# Fitting a helical minibinder to a Bacteroidales antibiotic biosynthesis monooxygenase

An exposed protein surface poses an awkward chemical problem: a binder has to cover its hydrocarbon without stranding the charges and backbone groups that were satisfied by water. The site on this antibiotic biosynthesis monooxygenase from Bacteroidales mixed all three, with nonpolar and charged side chains along a helix that ran into a loop and a strand. The structures and binding outcomes described here were all computed, and none was measured experimentally.

Target sequence, possibly one domain of the protein: MVRLNVSLITETEENAKKLEEVATELVAFSLRDKGCIDYDLYRSKTNNDRFLIIETWNSEEDLKAHSESDHFKRLVPEMEKLSKMTLEKFNF

Starting binder, 94 residues: SEEYKELMEEFDEALDAVLLFAFRNKNKKEIKAVREIVKVRHALEDVEDKVEAYEEIMEAIKEALENEELSEEFKELLEELLEAAEELYEFVKQ

Predicted starting complex, target first:
Amino acid sequence: MVRLNVSLITETEENAKKLEEVATELVAFSLRDKGCIDYDLYRSKTNNDRFLIIETWNSEEDLKAHSESDHFKRLVPEMEKLSKMTLEKFNF
Amino acid sequence: SEEYKELMEEFDEALDAVLLFAFRNKNKKEIKAVREIVKVRHALEDVEDKVEAYEEIMEAIKEALENEELSEEFKELLEELLEAAEELYEFVKQ
């Protein structure tokens, strides 16, 4: 299985509000993607600039297909404009 | 079969509409309901007995429809989803 921890750091509360809207839509569509075991958005209570998306995929192939989806291609570039994104990937 | 694929696409489109509505409105009970339906939907991919699988999906949707605290708009989308599930059920049952 594959785990992604996606860190998203915003510079302004305006960007954080927009990021929450865009990322919430990404969660909704991603949950139905083939091989998606879990997908959710979190905001840190002790660092309000920071969001985290935690994704669990059954396989690398399923994760790759997700990255090629229409919702990924539409929504992820918007999130990149609103935040600094960094990823950690784990195989298990 | 082509007919099965078309019925699955109709079901998945209806499910996308339910998901998007619940998440955009940030309604905790609607989100919980659709997350449960999605779990059942993913379980279908691994099940050989499709008749039983679609019975489980229809039951999950019907349980959500019994919740009076969900909005009428969400319930209308659930009814469309149930209709799509019923078509799949009838297709695999014959």

In the starting model, the binder's first helix lay against the target helix carrying T24, E25, A28, F29, L31 and R32. Its second helix reached the target's L31 and R32 and the acidic D38 and D40. Each new design was made from the best design so far and compared with it.

## F23→Q

The first replacement put glutamine at the binder's F23, whose first-helix ring packed against the target's T24, V27, A28 and L31. The modelled interaction got much weaker, and the design was dropped. Q23 touched only A28, while neighbouring binder leucines rearranged their contacts. A flexible amide was probably a poor substitute for a broad ring on this largely nonpolar patch.

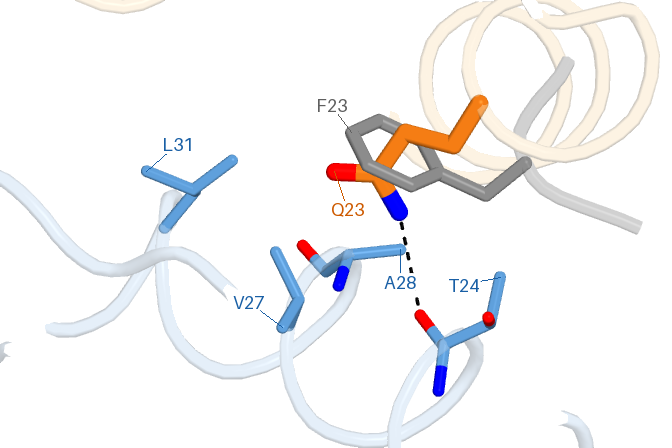
F23→Q beside the target's T24, V27, A28 and L31, with the old side chain gray, the new one orange and target residues blue. Only one of the repeated predictions is pictured each time, with dashes for its possible hydrogen bonds; only those that persist from model to model count as bonds in the text.

## K26→R

The binder's K26, in the loop after the first helix, formed a salt bridge with the target's E20. Arginine there was predicted to be harmless but no real improvement, so lysine stayed. R26 kept the bridge and added packing against E20, suggesting that either positive side chain served.

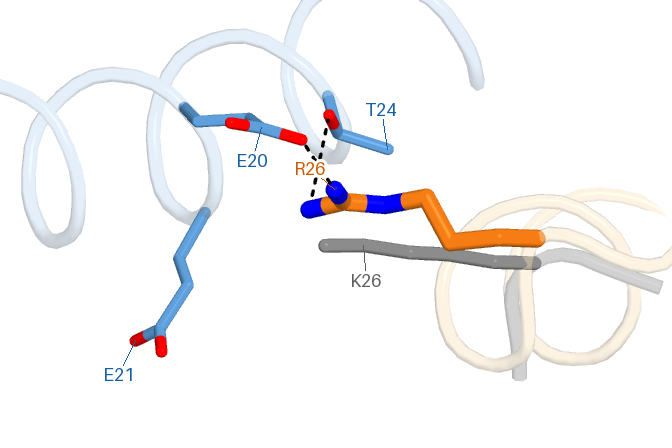
K26→R with the target's E20, E21 and T24.

## F23→L, K26→R and V38→K

This design combined leucine at the binder's F23 and arginine at K26 with lysine at V38, a second-helix residue that only grazed the target's L31 and R32. Predicted affinity decreased sharply, and the model could not place the binder reliably. Since K26→R had been tolerated alone, suspicion fell on the lost ring or the new positive charge near the target's R32. The two could not be separated, and nothing was kept.

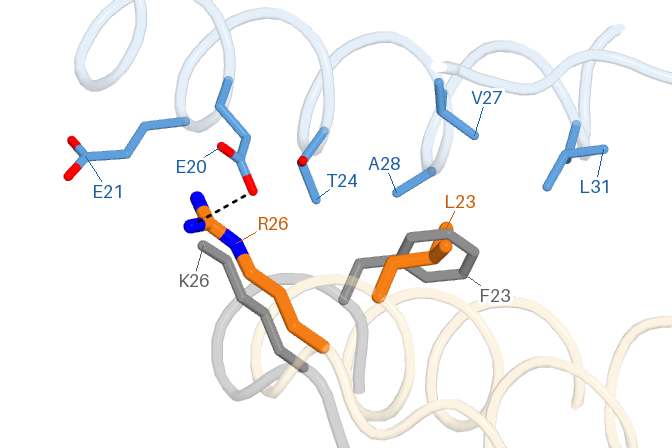
F23→L and K26→R with the target's E20, E21, T24, V27, A28 and L31.

## L15→Y, L19→F and F23→S

Along the binder's first helix, L15 packed against the target's R32, L19 against A28, and F23 against the patch around V27. Replacing them with tyrosine, phenylalanine and serine was predicted to be very harmful, and the set was discarded. No dependable binding arrangement emerged. Moving aromatic bulk along the helix may have spoiled the fit, but no single replacement could be blamed from this design.

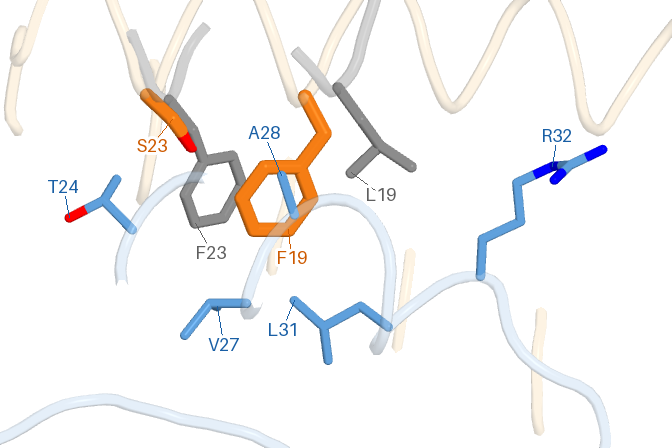
F23→S and L19→F with the target's T24, V27, A28, L31 and R32.

## L44→N

The binder's L44, at the end of the second helix, had no consistent contact with the target. With asparagine there, the modelled interaction got stronger, and this became the best design so far. N44 made no lasting contact either, but the binder's neighbouring E45 now packed against the target's K34, and its D46 formed a salt bridge with that lysine. The binder's L19 also reached the target's R32. Asparagine often suits helix ends and turns, so it may have repositioned the following loop.

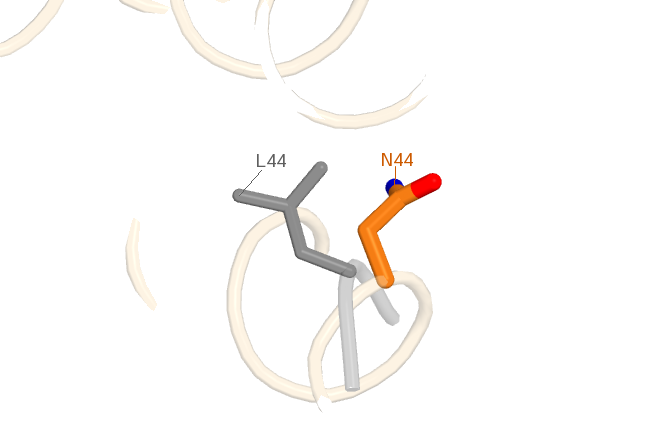
L44→N, with no target residue near enough to be drawn.

## R24→H, K26→N and E45→G

The binder's R24 and K26 formed salt bridges with the target's E25 and E20, respectively, and its E45 rested against the target's K34. Histidine, asparagine and glycine in their places brought a large decrease in predicted affinity and were not retained. None of the new residues held a steady contact. Losing charged partners on both flanks of the interface was a plausible cause, though the share of each was unknown.

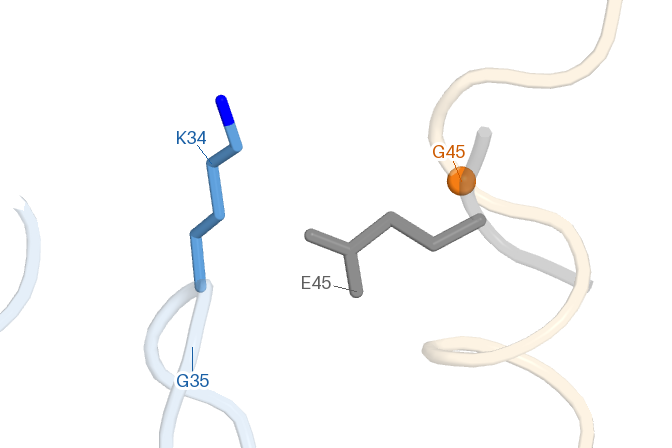
E45→G with the target's K34 and G35.

## L88→A

Alanine replaced the binder's L88, a fourth-helix residue with no regular target contact. The modelled interaction got weaker, so leucine stayed. A88 did not engage the target either, and the contacts offered no explanation. The shorter side chain may have loosened the binder's own packing.

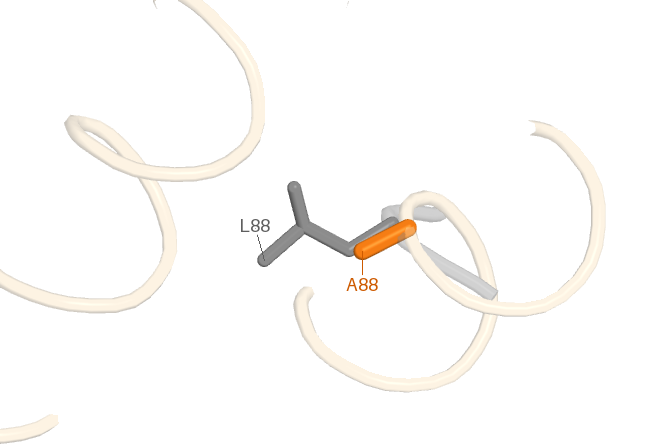
L88→A, with no target residue within drawing range.

## H42→Y

In the best design so far, the binder's second-helix H42 hydrogen-bonded to the backbone of the target's L31 and C36 and packed against R32. Tyrosine was predicted to be very harmful and was rejected. Y42 lay against the target's I37 without those hydrogen bonds, and the binder's loop lost its hold on the target's K34. The tyrosine hydroxyl probably sat too far out to stand in for histidine's ring nitrogens.

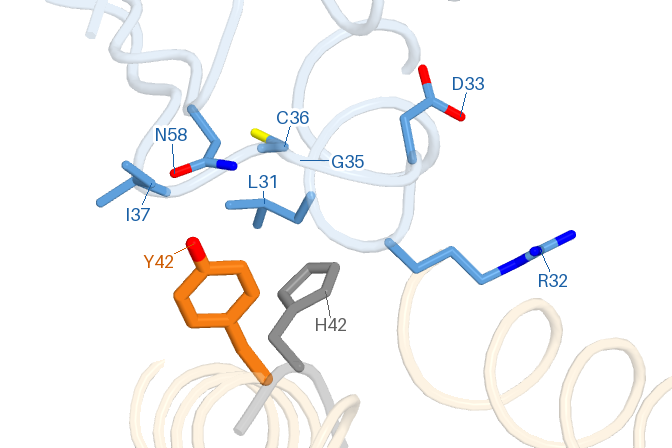
H42→Y with the target's L31, R32, D33, G35, C36, I37 and N58.

## L19→F

Here phenylalanine alone replaced the binder's L19, which packed against the target's A28 and R32. Predicted affinity decreased steeply, with no trustworthy placement of the binder, and leucine was retained. There was probably too little room between the helices for a rigid ring. This replacement could by itself have accounted for the earlier loss with L15→Y and F23→S.

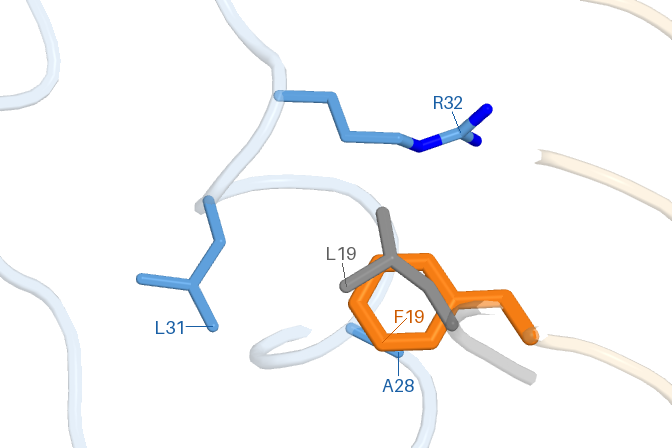
L19→F with the target's A28, L31 and R32.

## F23→W, R35→E and E45→Q

Tryptophan at the binder's F23 and glutamine at E45, which touched the target's K34, came together with a charge reversal at R35. That second-helix arginine packed against the target's L31, formed salt bridges with D38 and D40, and hydrogen-bonded to the backbone of Y39. The modelled interaction got much weaker, and the design was set aside.

The binder shifted, leaving W23 against the target's T24 and E25, E35 just brushing T24, and Q45 hydrogen-bonded to the backbone of C36. Repulsion from the target's aspartates and the bulk of tryptophan were both possible causes.

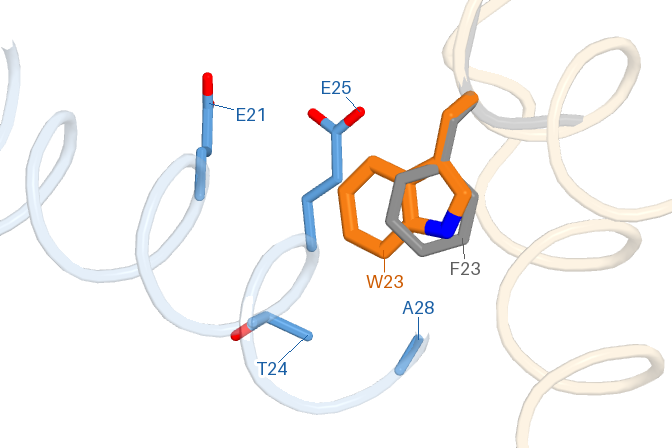
F23→W with the target's E21, T24, E25 and A28, the old binder overlaid on the new pose.

## H42→F

Phenylalanine took the place of the binder's H42, the residue hydrogen-bonded to the target's backbone at L31 and C36. This was predicted to be strongly harmful and was not carried forward. F42 packed against the target's G35 and I37, making no hydrogen bonds and leaving R32. As with tyrosine, aromatic character alone did not appear to be enough.

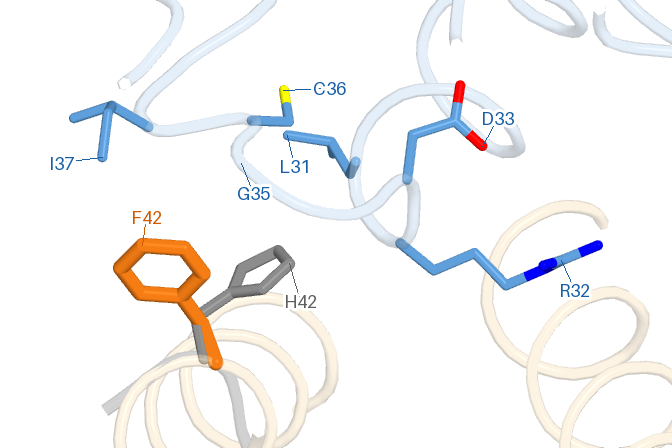
H42→F with the target's L31, R32, D33, G35, C36 and I37.

## H42→L

Leucine was next at the binder's H42, which lay on the target's R32 as well as bonding to the nearby backbone. Predicted affinity decreased, though less than with either larger ring, and histidine stayed. L42 kept the R32 packing but lost the hydrogen bonds. Taken together, the variants suggested that both contacts mattered, and that leucine preserved part of histidine's role.

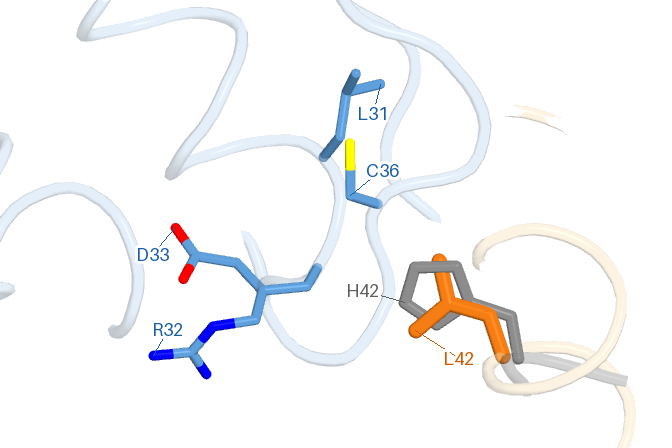
H42→L with the target's L31, R32, D33 and C36.

## L20→G

The binder's L20, in the first helix, packed against the target's E25 and F29. Glycine made the modelled interaction weaker and was not adopted. G20 scarcely reached F29, and the salt bridge from the binder's R24 to the target's E25 disappeared. Removing the side chain probably left a gap, and glycine may also have softened the helix.

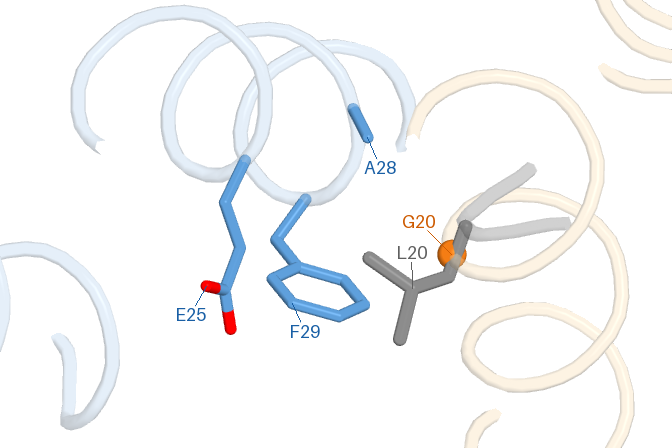
L20→G with the target's E25, A28 and F29.

## D12→I

The binder's first-helix D12 packed against the target's R32 and formed a salt bridge with it. Isoleucine was predicted to be helpful, giving a new best design so far that also carried N44. I12 made only glancing contact with the target's R32, which gained packing from the binder's V38 and lost it from D16. An exposed salt bridge can be worth little, and giving this one up may have let the arginine settle against the second helix.

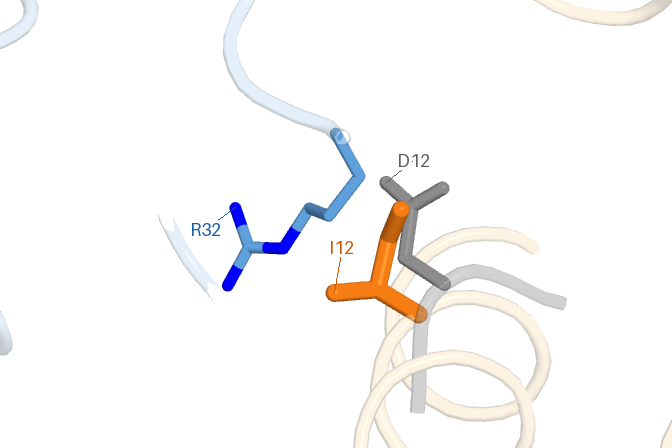
D12→I with the target's R32.

## I12→K, L15→F and E45→L

The binder's I12 grazed the target's R32, its L15 packed against that arginine, and its loop residue E45 touched the target's K34. With lysine, phenylalanine and leucine in these positions, predicted affinity increased, and all were carried forward.

K12 still hardly met the target, while F15 and L45 both packed against its R32. The binder shifted, bringing its L19 onto the target's F29, its F23 onto E25 and its K26 into a salt bridge with E21. Some older contacts went, including that of the binder's F23 with the target's V27. Enclosing the arginine's hydrocarbon stem and flat tip may have helped, but the credit belonged to the set.

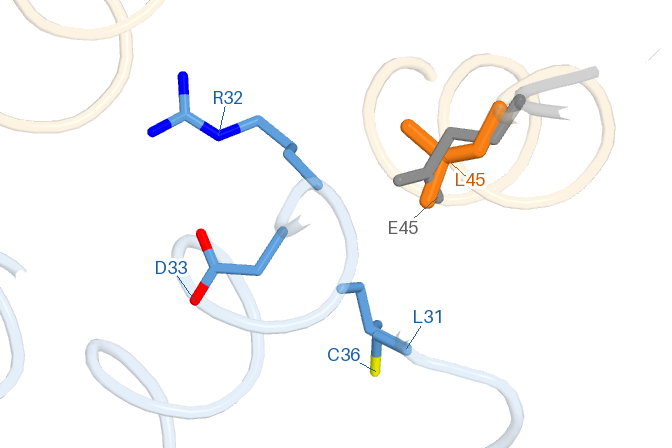
E45→L with the target's L31, R32, D33 and C36, the old binder overlaid on the new pose.

## D16→Y, V38→A and R41→I

The binder's D16 packed against the target's F29 and formed a salt bridge with R32. In the binder's second helix, V38 now packed against the target's A28, L31 and R32, and R41 also lay on R32. Tyrosine, alanine and isoleucine in their places made the modelled interaction much weaker and were discarded.

The binder moved, and although Y16 touched the target's A28, F29 and R32, neither A38 nor I41 kept a steady contact. The new ring apparently could not offset the lost salt bridge and second-helix packing.

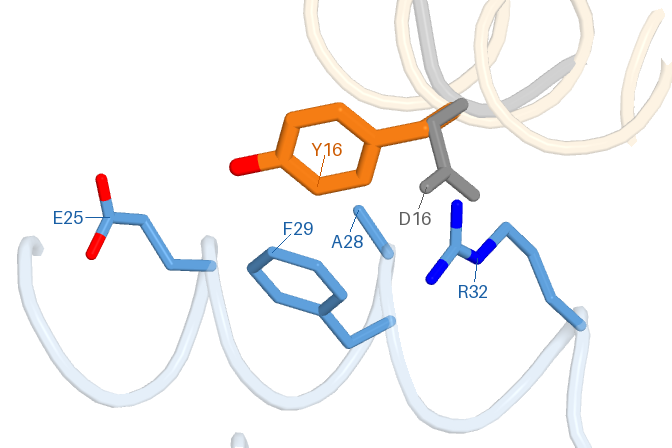
D16→Y with the target's E25, A28, F29 and R32, the old binder overlaid on the new pose.

## V38→T

Threonine replaced the binder's V38, exchanging a methyl for a hydroxyl against the target's A28, L31 and R32. Predicted affinity decreased greatly, so valine remained. T38 still touched A28 and L31 but not R32, and the binder shifted. Its R41 left the target's R32, and its H42 lost the L31 packing and the C36 backbone hydrogen bond. Since the two side chains are so similar in shape, the likely cost was polarity in a nonpolar spot.

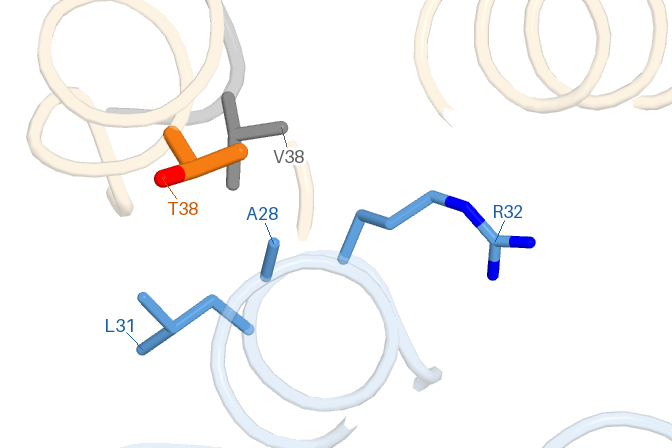
V38→T with the target's A28, L31 and R32.

## F23→K

Lysine replaced the binder's F23, which by now packed against the target's T24, E25 and A28. The replacement was predicted to be very harmful and was dropped, with the model unable to settle on a binding position. Any attraction to the target's nearby glutamates apparently could not make up for the ring's flat packing surface.

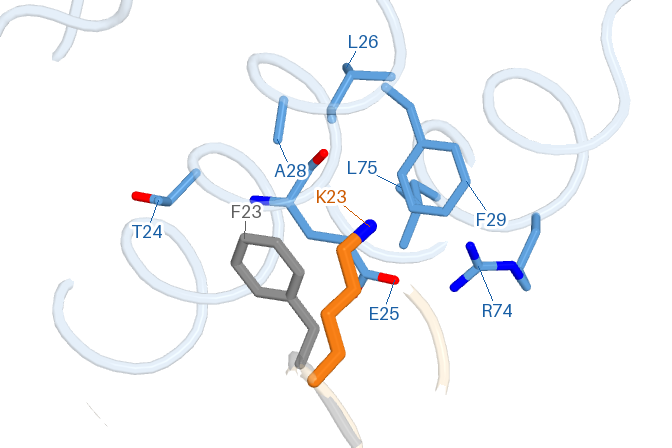
F23→K with the target's T24, E25, L26, A28, F29, R74 and L75, the variant overlaid on the earlier design's pose.

## The resulting design

The best design overall differed from the start by D12→K, L15→F, L44→N and E45→L. Its predicted affinity was far higher, and its interface was modelled with confidence.

Final binder: SEEYKELMEEFKEAFDAVLLFAFRNKNKKEIKAVREIVKVRHANLDVEDKVEAYEEIMEAIKEALENEELSEEFKELLEELLEAAEELYEFVKQ

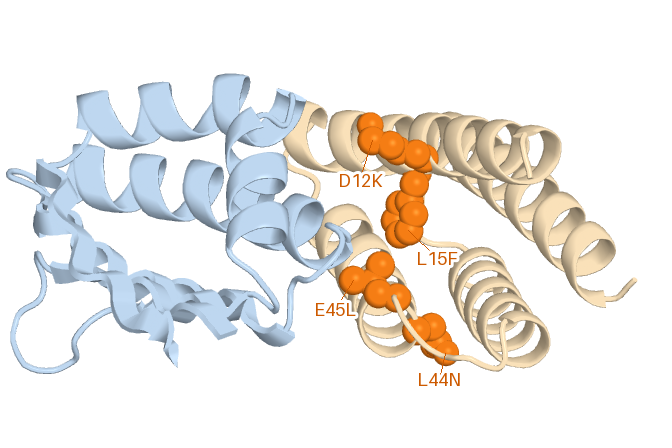
The whole final complex, with the target pale blue, the binder pale orange and side chains that differ from the start as orange spheres.

## What this target wants from a binder

The predictions favored close packing along the target's helix from T24 to R32. On the binder, that meant phenylalanine at 23, leucines at 19 and 20, and valine at 38. They also favored histidine at binder position 42, which in the final model hydrogen-bonded to the target's backbone at C36 and I37.

The target's R32 was the hub of the best model, surrounded by the binder's F15, L19, V38, R41 and L45, with D16 supplying a salt bridge. The predictions did not require another acid at binder position 12. They accepted lysine or arginine at 26, near the target's glutamates, and preferred asparagine to leucine at 44, although it made no steady contact.

The replacements to avoid, by these predictions, were polar side chains at binder positions 23 and 38, phenylalanine at 19, glycine at 20, and leucine or larger rings at 42. Even trimming the binder's L88, away from the interface, carried a predicted cost.